A binder for this site on a Bacteroidota acyl carrier protein phosphodiesterase faces a mixed surface. Oily side chains, which gain from being covered, lie among charged and polar ones, which give up water only at a cost. The binder here is a nanobody, numbered sequentially along its chain rather than by an antibody scheme. All structures and outcomes are computed predictions, not measurements.

Target: MQPYLRVWLFFVAIAIYKTYLCFFTEKRTRMNFLAHAYLSFGDPDVLMGNMIADLVKGKQIELYPEAVQRGIHIHRQIDAFTDNHPVTHETAEVFRTSAGKYAGAFLDVAYDHFLALDELNIPKGGWHAFSERSYNQIEQYGDIFPEKFLSMFMYMRSEDWFYNYRYGWMIERSFERLKNRASYLDDDAPVFEEFEQHYKTIESGYNVFFPELKAHIREISQTR

Starting nanobody: QVQLVESGGGLVQAGGSLRLSCAASGSILSNSIAGWYRQAPGKQRELVAAIRRAGLTSYADSVKGRFTISRDNAKNTVYLQMNSLKPGDTAVYYCNLLSLSRGGGGNYWGQGTQVTVSS

Backbone model:
């Protein structure tokens, strides 16, 4: 290998690594917190694990209590089931033109919108009580928050994400945050317009998908 | 009733420094996560800095290396040291405490203090 080609490949590898690190971090951090909180089924340790799972890499999971580790595992099962579900693949096409490979991430946010409006899945005491209870449970683990979760939780609590996902303005804001974190997506990509244009199609996908997800995760949570 | 009172805002030239203080009524800070937010006219409120009870901090990218959040639990006060100020730092700054109290958690906000950075 010629010396100048080897140096060039080294700089390309650094640039690719830097791009992958940035992209990996942005792509791995999902904005579908309500579904993960709901599917913790009232267990505070599972809830905490569900909230931080995208920020816990490799063997770092071993630093957490076993019950929190189970929540991290459940989070990953939710994501795997969602990503591999035929309805998710079909419904994500709504966002394919505007978001390309990020289509699934925007669909995840859209699913939280429909969960917040889902009259068949109203939590005990209603969505206001669920939201406040969830934030209070998460706060109990404040001393072990990863750095990026600290800032994320401050936004989550101050903007009341769990309740406000029912409103279009919160979904629009969440989409803007996703666009800002996506390295290969234009700032003016019309993802919210596509959400609005295809609202009923996405709702239909949610109505087929979510009951299956809930049943699957409930079974996993009750195993043993 | 928990009340938060911000102070230390004002007018400063670019490159200058200010120190914001947020004094909480009652002995609530030691049991709280604290944050500083800012809101410029026509913009959404953004988190500038946050600090856990155990002292781990988080900063917005736009202020890393220039701003420092700290807490003094004995004085029940949260601080934001702002150095190398830029005109883009002009905003109303708000203190926020998320308290894990026995009678139920609380989400407390101050009234805000104006910071104006002239070029």
């Amino acid at each position: 290998m010629q010396p100048y080609l080897r140096v060039w490949l080294f700089f390309v590898a650094i640039a690719i690594y830097k791009t992958y690190l940035c992209f990996f971090t942005e792509k791995r951090t999902r904005m579908n917190f309500l579904a993960h909180a709901y599917l913790s089924f009232g267990d505070p340790d599972v809830l905490m694990g569900n909230m931080i799972a995208d920020l816990v890499k490799g063997k770092q999971i071993e630093l957490y209590p076993e019950a929190v580790q189970r929540g991290i595992h459940i989070h990953r099962q939710i994501d795997a089931f969602t990503d591999n579900h035929p309805v998710t693949h079909e419904t994500a096409e709504v966002f394919r033109t505007s978001a390309g490979k990020y289509a699934g991430a925007f669909l995840d946010v859209a699913y939280d919108h429909f969960l917040a409006l889902d009259e068949l899945n109203i939590p005990k005491g209603g969505w206001h009580a669920f939201s406040e209870r969830s934030y209070n449970q998460i706060e109990q683990y404040g001393d072990i928050f990863p750095e990026k979760f600290l800032s994320m939780f401050m936004y989550m609590r101050s903007e009341d994400w769990f309740y406000n996902y029912r409103y279009g303005w919160m979904i629009e804001r969440s989409f803007e945050r996703l666009k800002n974190r996506a390295s290969y997506l234009d700032d003016d990509a019309p993802v919210f317009e596509e959400f609005e244009q295809h609202y009923k199609t996405i709702e239909s996908g949610y109505n087929v998908f979510f009951p299956e997800l809930k049943a699957h995760i409930r079974e996993i949570s009750q195993t043993r | 009733q928990v009340q938060l009172v911000e102070s230390g805002g004002g007018l400063v030239q670019a490159g200058g420094s200010l120190r914001l203080s947020c004094a909480a009524s009652g002995s609530i800070l030691s049991n709280s996560i604290a944050g500083w937010y800012r809101q410029a006219p026509g913009k959404q409120r953004e988190l500038v800095a946050a600090i856990r009870r155990a002292g781990l901090t988080s900063y917005a990218d736009s202020v890393k290396g220039r701003f420092t959040i700290s807490r003094d639990n004995a004085k029940n006060t949260v601080y934001l040291q702002m150095n190398s100020l830029k005109p883009g730092d002009t905003a109303v700054y708000y203190c926020n405490l998320l308290s894990l109290s026995r009678g139920g958690g609380g989400n407390y906000w101050g009234q805000g203090t104006q910071v104006t950075v002239s070029s």

Each mutant is made from the best design so far, the incumbent, and compared with it. Replacements are always in the nanobody.

## Mutant 1

Ile33 in CDR1 rests against the target's Met154. What does p.Ile33Thr do?

Result: Predicted affinity decreases, and the mutant cannot be placed reliably. Threonine keeps the branching but is smaller and polar, probably a poorer cover for methionine.

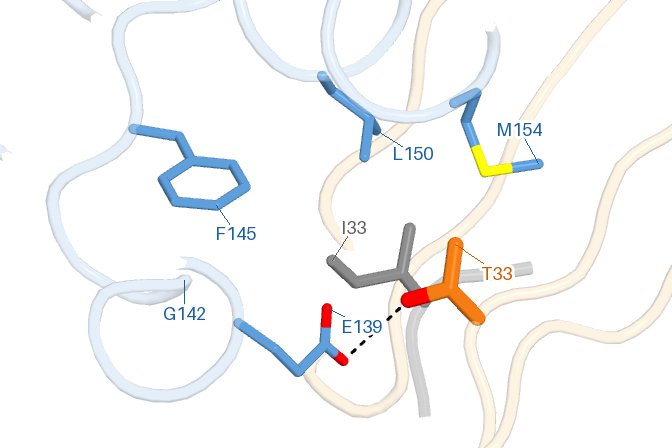
p.Ile33Thr near target Glu139, Phe145, Leu150 and Met154, with old side chains gray, new ones orange and target residues blue. The close-ups each come from a single predicted structure, whose polar contacts are dashed; a bond that most other predictions lack is treated as absent in the text.

## Mutant 2

Ser99 in CDR3 only grazes the target's Glu139. How does p.Ser99Gly fare?

Result: It is expected to help, and this mutant becomes the incumbent. Gly99 still grazes Glu139, while the binder's Arg52 stops leaning on target Asp143. The contacts do not explain the gain, though added backbone freedom might.

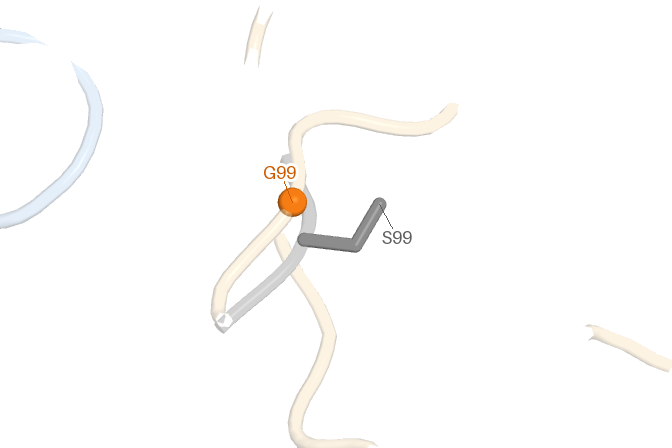
p.Ser99Gly, with no target residue close enough to draw.

## Mutant 3

Asn107 in CDR3 brushes the target's Arg157. What follows from p.Asn107Ser?

Result: The mutant scores far below the incumbent, with no dependable binding mode. So light a contact hardly accounts for this, but the shorter serine may fall out of the target's reach.

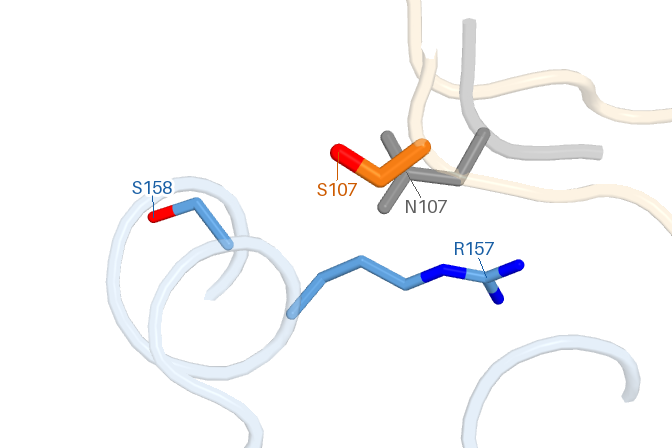
p.Asn107Ser beside target Arg157 and Ser158.

## Mutant 4

In CDR3, Leu98 lies against the target's Phe153, Met154 and Arg157, and Asn107 brushes Arg157. What happens with p.Leu98Asn and p.Asn107Phe together?

Result: Predicted affinity increases greatly, and both replacements are carried forward. Asn98 gives up Met154, keeps Phe153 and Arg157, and adds a hydrogen bond to the arginine. Phe107 settles against Arg157 and Ser158. An amide and an aromatic face both suit arginine, but this mutant cannot divide the credit.

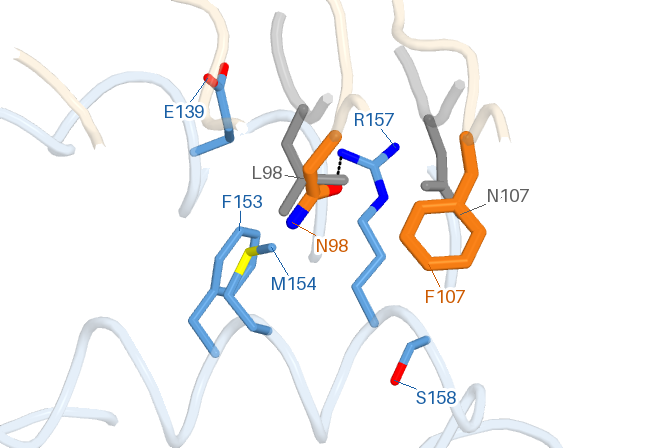
p.Leu98Asn and p.Asn107Phe with target Glu139, Phe153, Met154, Arg157 and Ser158.

## Mutant 5

Ile33 now nestles among the target's Glu139, Phe145, Phe153 and Met154. What is the effect of p.Ile33Ser?

Result: It is predicted to be highly damaging, and the complex becomes uncertain. As with threonine, a small hydroxyl side chain probably leaves this largely oily hollow underfilled.

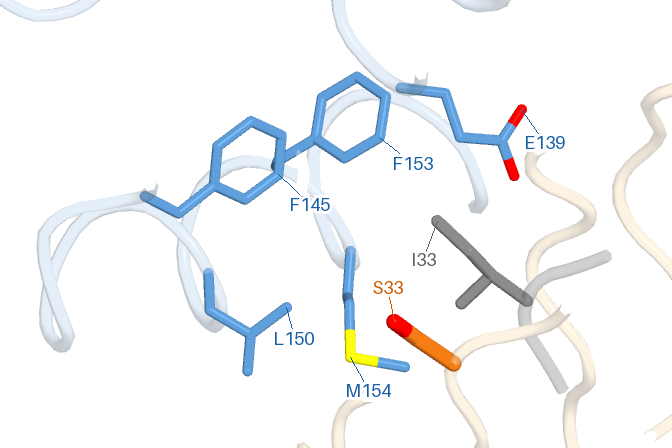
p.Ile33Ser among target Glu139, Phe145, Leu150, Phe153 and Met154.

## Mutant 6

Ala50 in CDR2 sits against the target's Leu150 and Met154. How does p.Ala50Phe compare?

Result: This replacement is expected to hurt badly, and no trustworthy arrangement emerges. The neighbors are hydrophobic, but where a methyl group already reaches them, a ring probably has no room.

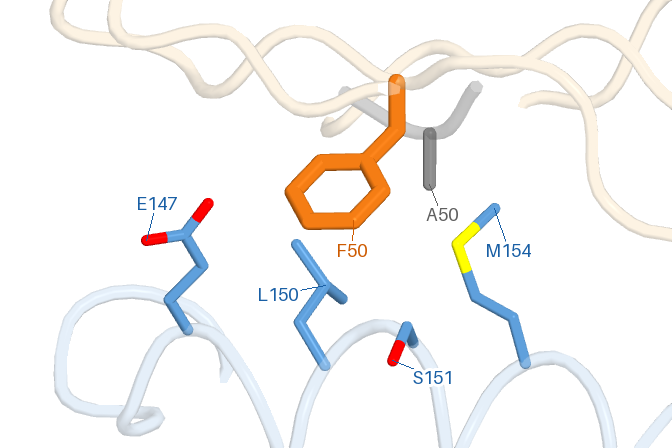
p.Ala50Phe with target Glu147, Leu150, Ser151 and Met154.

## Mutant 7

Ile33 occupies the hollow beside the target's Met154, which Asn96 in CDR3 only skims. What do p.Ile33Lys and p.Asn96Ser do together?

Result: Predicted affinity decreases sharply, and the nanobody's position is unresolved. Burying lysine's charge among phenylalanines and methionine is plausibly costly, even with target Glu139 nearby, but neither replacement is tested alone.

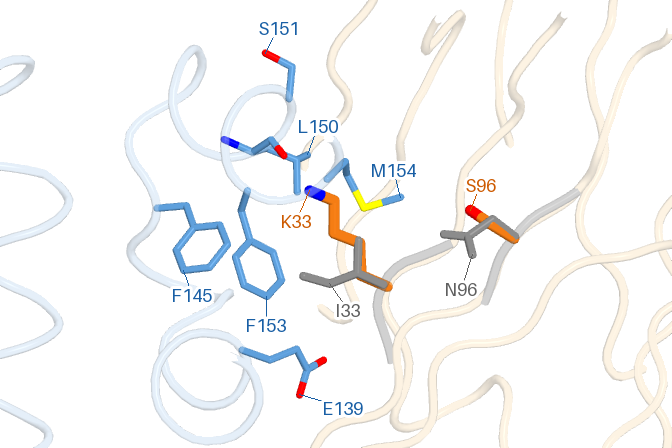
p.Ile33Lys and p.Asn96Ser laid onto the earlier design's pose, near target Glu139, Phe145, Phe153 and Met154.

## Mutant 8

Arg52 in CDR2 now makes only glancing contact with the target's Gly142, Asp143 and Leu150. What comes of p.Arg52Asn?

Result: The mutant scores above the incumbent and succeeds it. Asn52 hydrogen-bonds to the backbone of Gly142, and the binder's Leu56 comes to rest on Leu150. A short amide seems to fit this target loop better than a long, loosely engaged arginine.

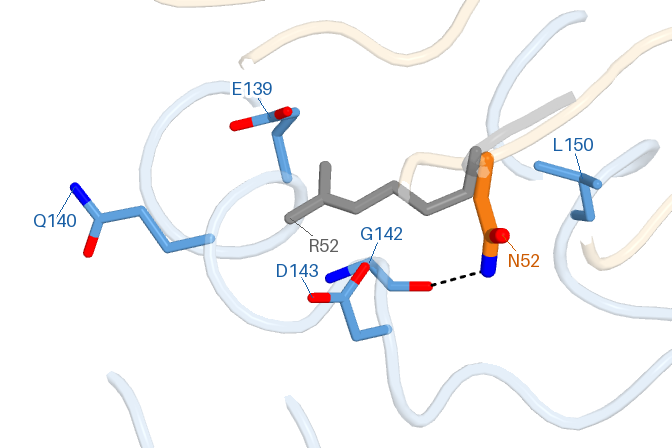
p.Arg52Asn near target Glu139, Gly142, Asp143 and Leu150.

## Mutant 9

Phe107 covers the target's Arg157 and Ser158. How does p.Phe107Leu perform?

Result: It is expected to hurt. Leucine only brushes both residues, and among other shifts the binder's Tyr37 loses its packing against Ser158. Hydrophobicity alone seems insufficient, and the ring's broad, flat face probably matters.

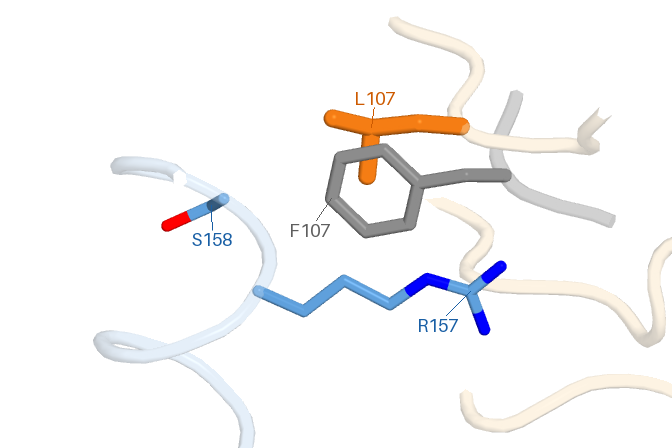
p.Phe107Leu beside target Arg157 and Ser158.

## Mutant 10

Ser30 in CDR1 has no lasting contact with the target. What does p.Ser30Arg do?

Result: It is predicted to be tolerated, without a gain, so the incumbent stays. Arg30 finds no partner either and presumably faces solvent. The binder's Ala54 slips off target Asp143 at no evident cost.

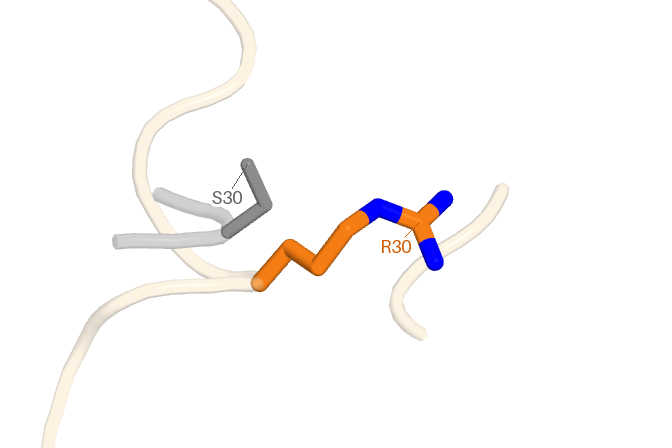
p.Ser30Arg, with no target residue close enough to draw.

## Mutant 11

Ala34 in CDR1 grazes the target's Met154, while Phe107 covers Arg157 and Ser158. What follows from p.Ala34Val with p.Phe107Ser?

Result: The pair is predicted to be severely damaging. Val34 still grazes Met154, but Ser107 holds no steady contact. The binder's Tyr37 loses its hydrogen bond to the Met154 backbone, and Asn98 gains one there. Losing the ring is a likely cause, though valine may contribute.

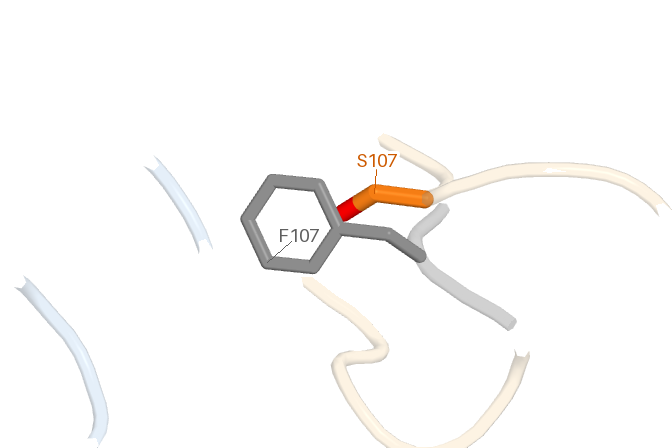
p.Phe107Ser, shown with the old binder laid onto the new pose and no target residue close enough to draw.

## Mutant 12

Ala34 and Gly99 lightly touch the target's Met154 and Glu139, respectively. How does p.Ala34Val fare with p.Gly99Ser?

Result: This mutant scores far below the incumbent. Val34 remains marginal, and the Ser99 backbone hydrogen-bonds to Glu139, but the binder's Arg53 loses its salt bridge there and Asn98 leaves target Phe153. The loss agrees with the earlier preference for glycine, although valine's share is unknown.

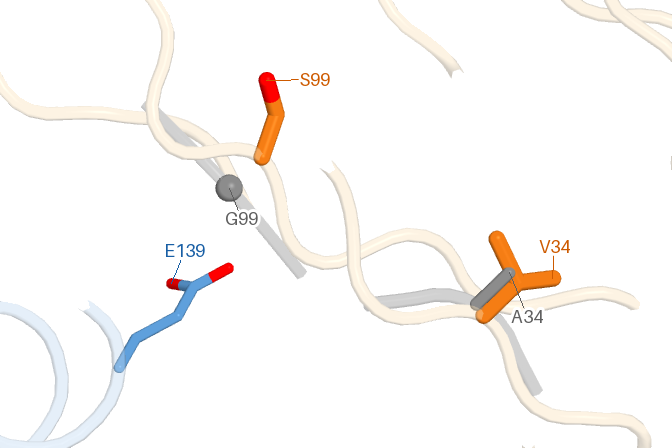
p.Gly99Ser and p.Ala34Val with target Glu139.

## Mutant 13

Ala54 in CDR2 leans on the target's Asp143. What is the effect of p.Ala54Val?

Result: Predicted affinity is essentially unchanged, and alanine stays. Valine keeps the contact, while the binder's Arg53 loses its hydrogen bond to the target's Glu139 backbone. Extra hydrocarbon probably has little to gain beside a carboxylate.

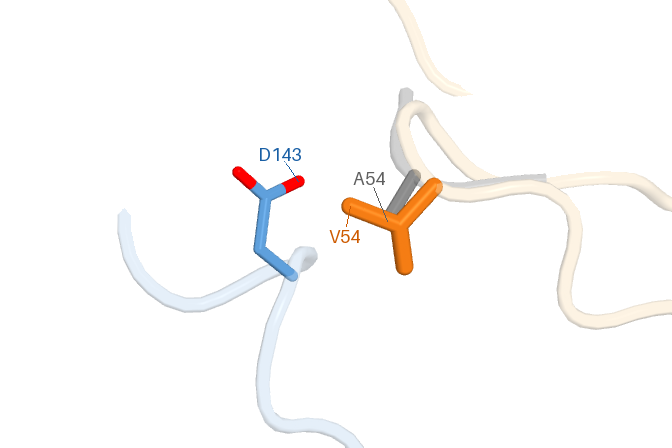
p.Ala54Val beside target Asp143.

## Mutant 14

Phe107 lies across the target's Arg157 and Ser158. What happens when p.Phe107Asn restores the starting residue?

Result: Predicted affinity decreases steeply. Asn107 hydrogen-bonds to the Ser158 backbone, but that apparently cannot make up for the ring's packing. This single replacement shows that phenylalanine matters in the current design, and suggests it supplied much of mutant 4's gain.

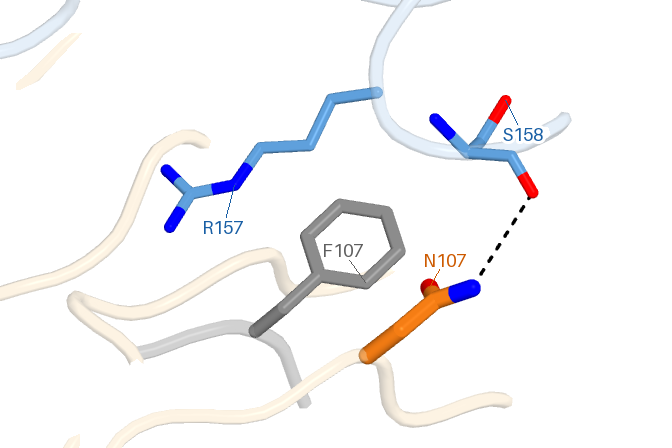
p.Phe107Asn beside target Arg157 and Ser158.

## Mutant 15

Arg53 in CDR2 forms salt bridges with the target's Glu139 and Asp143 and hydrogen-bonds to the Glu139 backbone. How does p.Arg53Gln compare?

Result: The mutant scores about level with the incumbent, which is retained. Glutamine keeps the backbone hydrogen bond without the salt bridges. Those ion pairs may add little because water competes well for exposed charges.

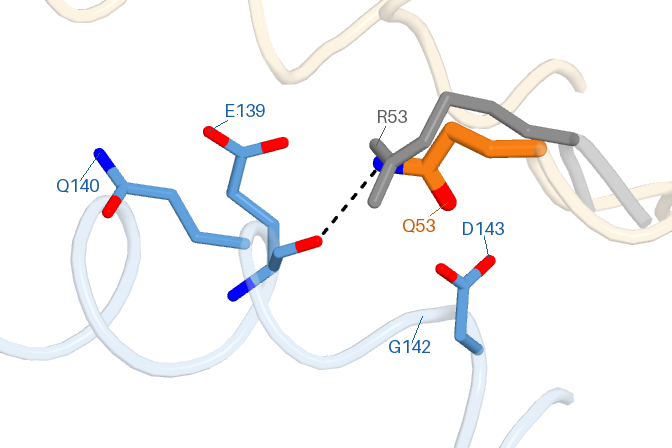
p.Arg53Gln near target Glu139, Gln140, Gly142 and Asp143.

## Mutant 16

Gly105 in CDR3 skims the target's Asn136. What comes of p.Gly105Ile?

Result: It is expected to hurt greatly. Isoleucine does press against Asn136, while the binder's Arg53 loses its packing against target Asp143. A branched, oily side chain may restrict this glycine-rich loop, and it meets a polar partner.

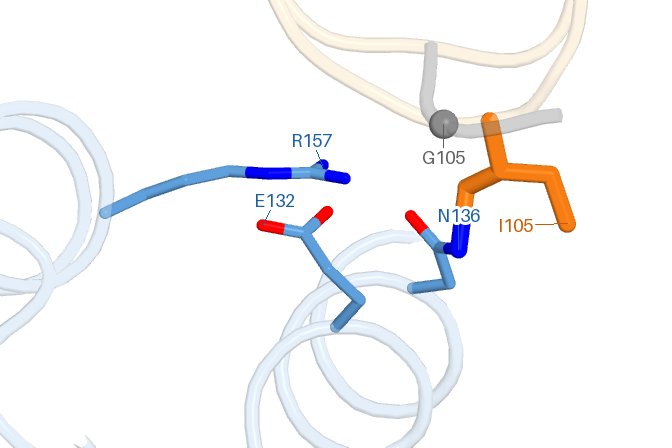
p.Gly105Ile with target Glu132, Asn136 and Arg157.

## Mutant 17

Asn98 rests against the target's Phe153 and Arg157 and hydrogen-bonds to the latter. What does p.Asn98Gly do?

Result: It is predicted to be damaging. Gly98 only brushes target Glu139 and Arg157, and the binder's Phe107 loses Ser158. The binder's Ile33 backbone and Asn96 pick up hydrogen bonds to Arg157, but these apparently do not compensate for the missing side chain.

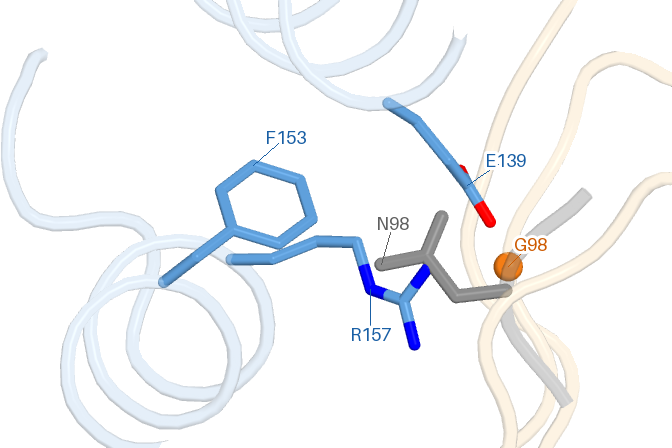
p.Asn98Gly with target Glu139, Phe153 and Arg157.

## The resulting design

The best design is mutant 8, which carries p.Arg52Asn, p.Leu98Asn, p.Ser99Gly and p.Asn107Phe. Its modelled interface is confident, and its predicted affinity is far above that of the starting nanobody.

Final nanobody: QVQLVESGGGLVQAGGSLRLSCAASGSILSNSIAGWYRQAPGKQRELVAAINRAGLTSYADSVKGRFTISRDNAKNTVYLQMNSLKPGDTAVYYCNLNGLSRGGGGFYWGQGTQVTVSS

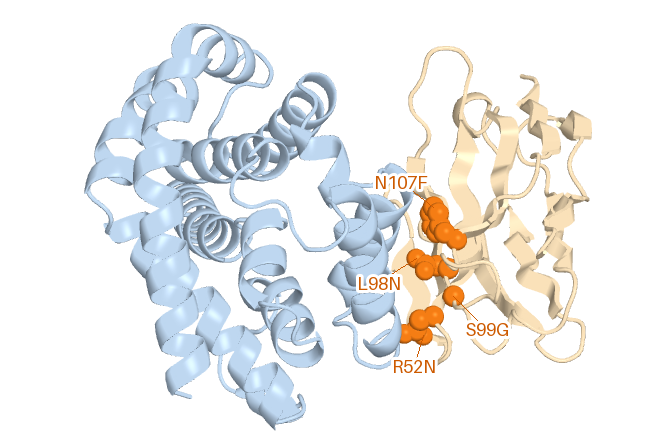
The final complex, with the target pale blue, the binder pale orange and side chains that differ from the start as orange spheres.

## What the target wants

The predictions favor close hydrophobic cover of the target's Phe145, Leu150, Phe153 and Met154, with isoleucine at binder position 33 and a small residue such as alanine at 50. Framework residues Tyr37, Leu47 and Trp109 extend the interface along target Ser151, Met154, Tyr155 and Ser158, though none is varied here.

Against target Arg157 and Ser158, the predictions favor an aromatic ring at binder position 107, where phenylalanine outperforms leucine and asparagine. Asparagine at 98 adds packing and a hydrogen bond to Arg157, and it beats glycine, but is never compared alone with leucine. Asparagine also suits position 52, where it reaches the target's Gly142 backbone, and glycine is preferred at 99 and 105. Positions 30, 53 and 54 each accept the one alternative tried.

The choices to avoid, on these predictions, are small polar residues at 33, bulk at 50 or 105, and loss of the ring at 107. Lysine at 33, serine at 96 and valine at 34 appear only in unfavorable pairs, so they remain suspect without being individually to blame.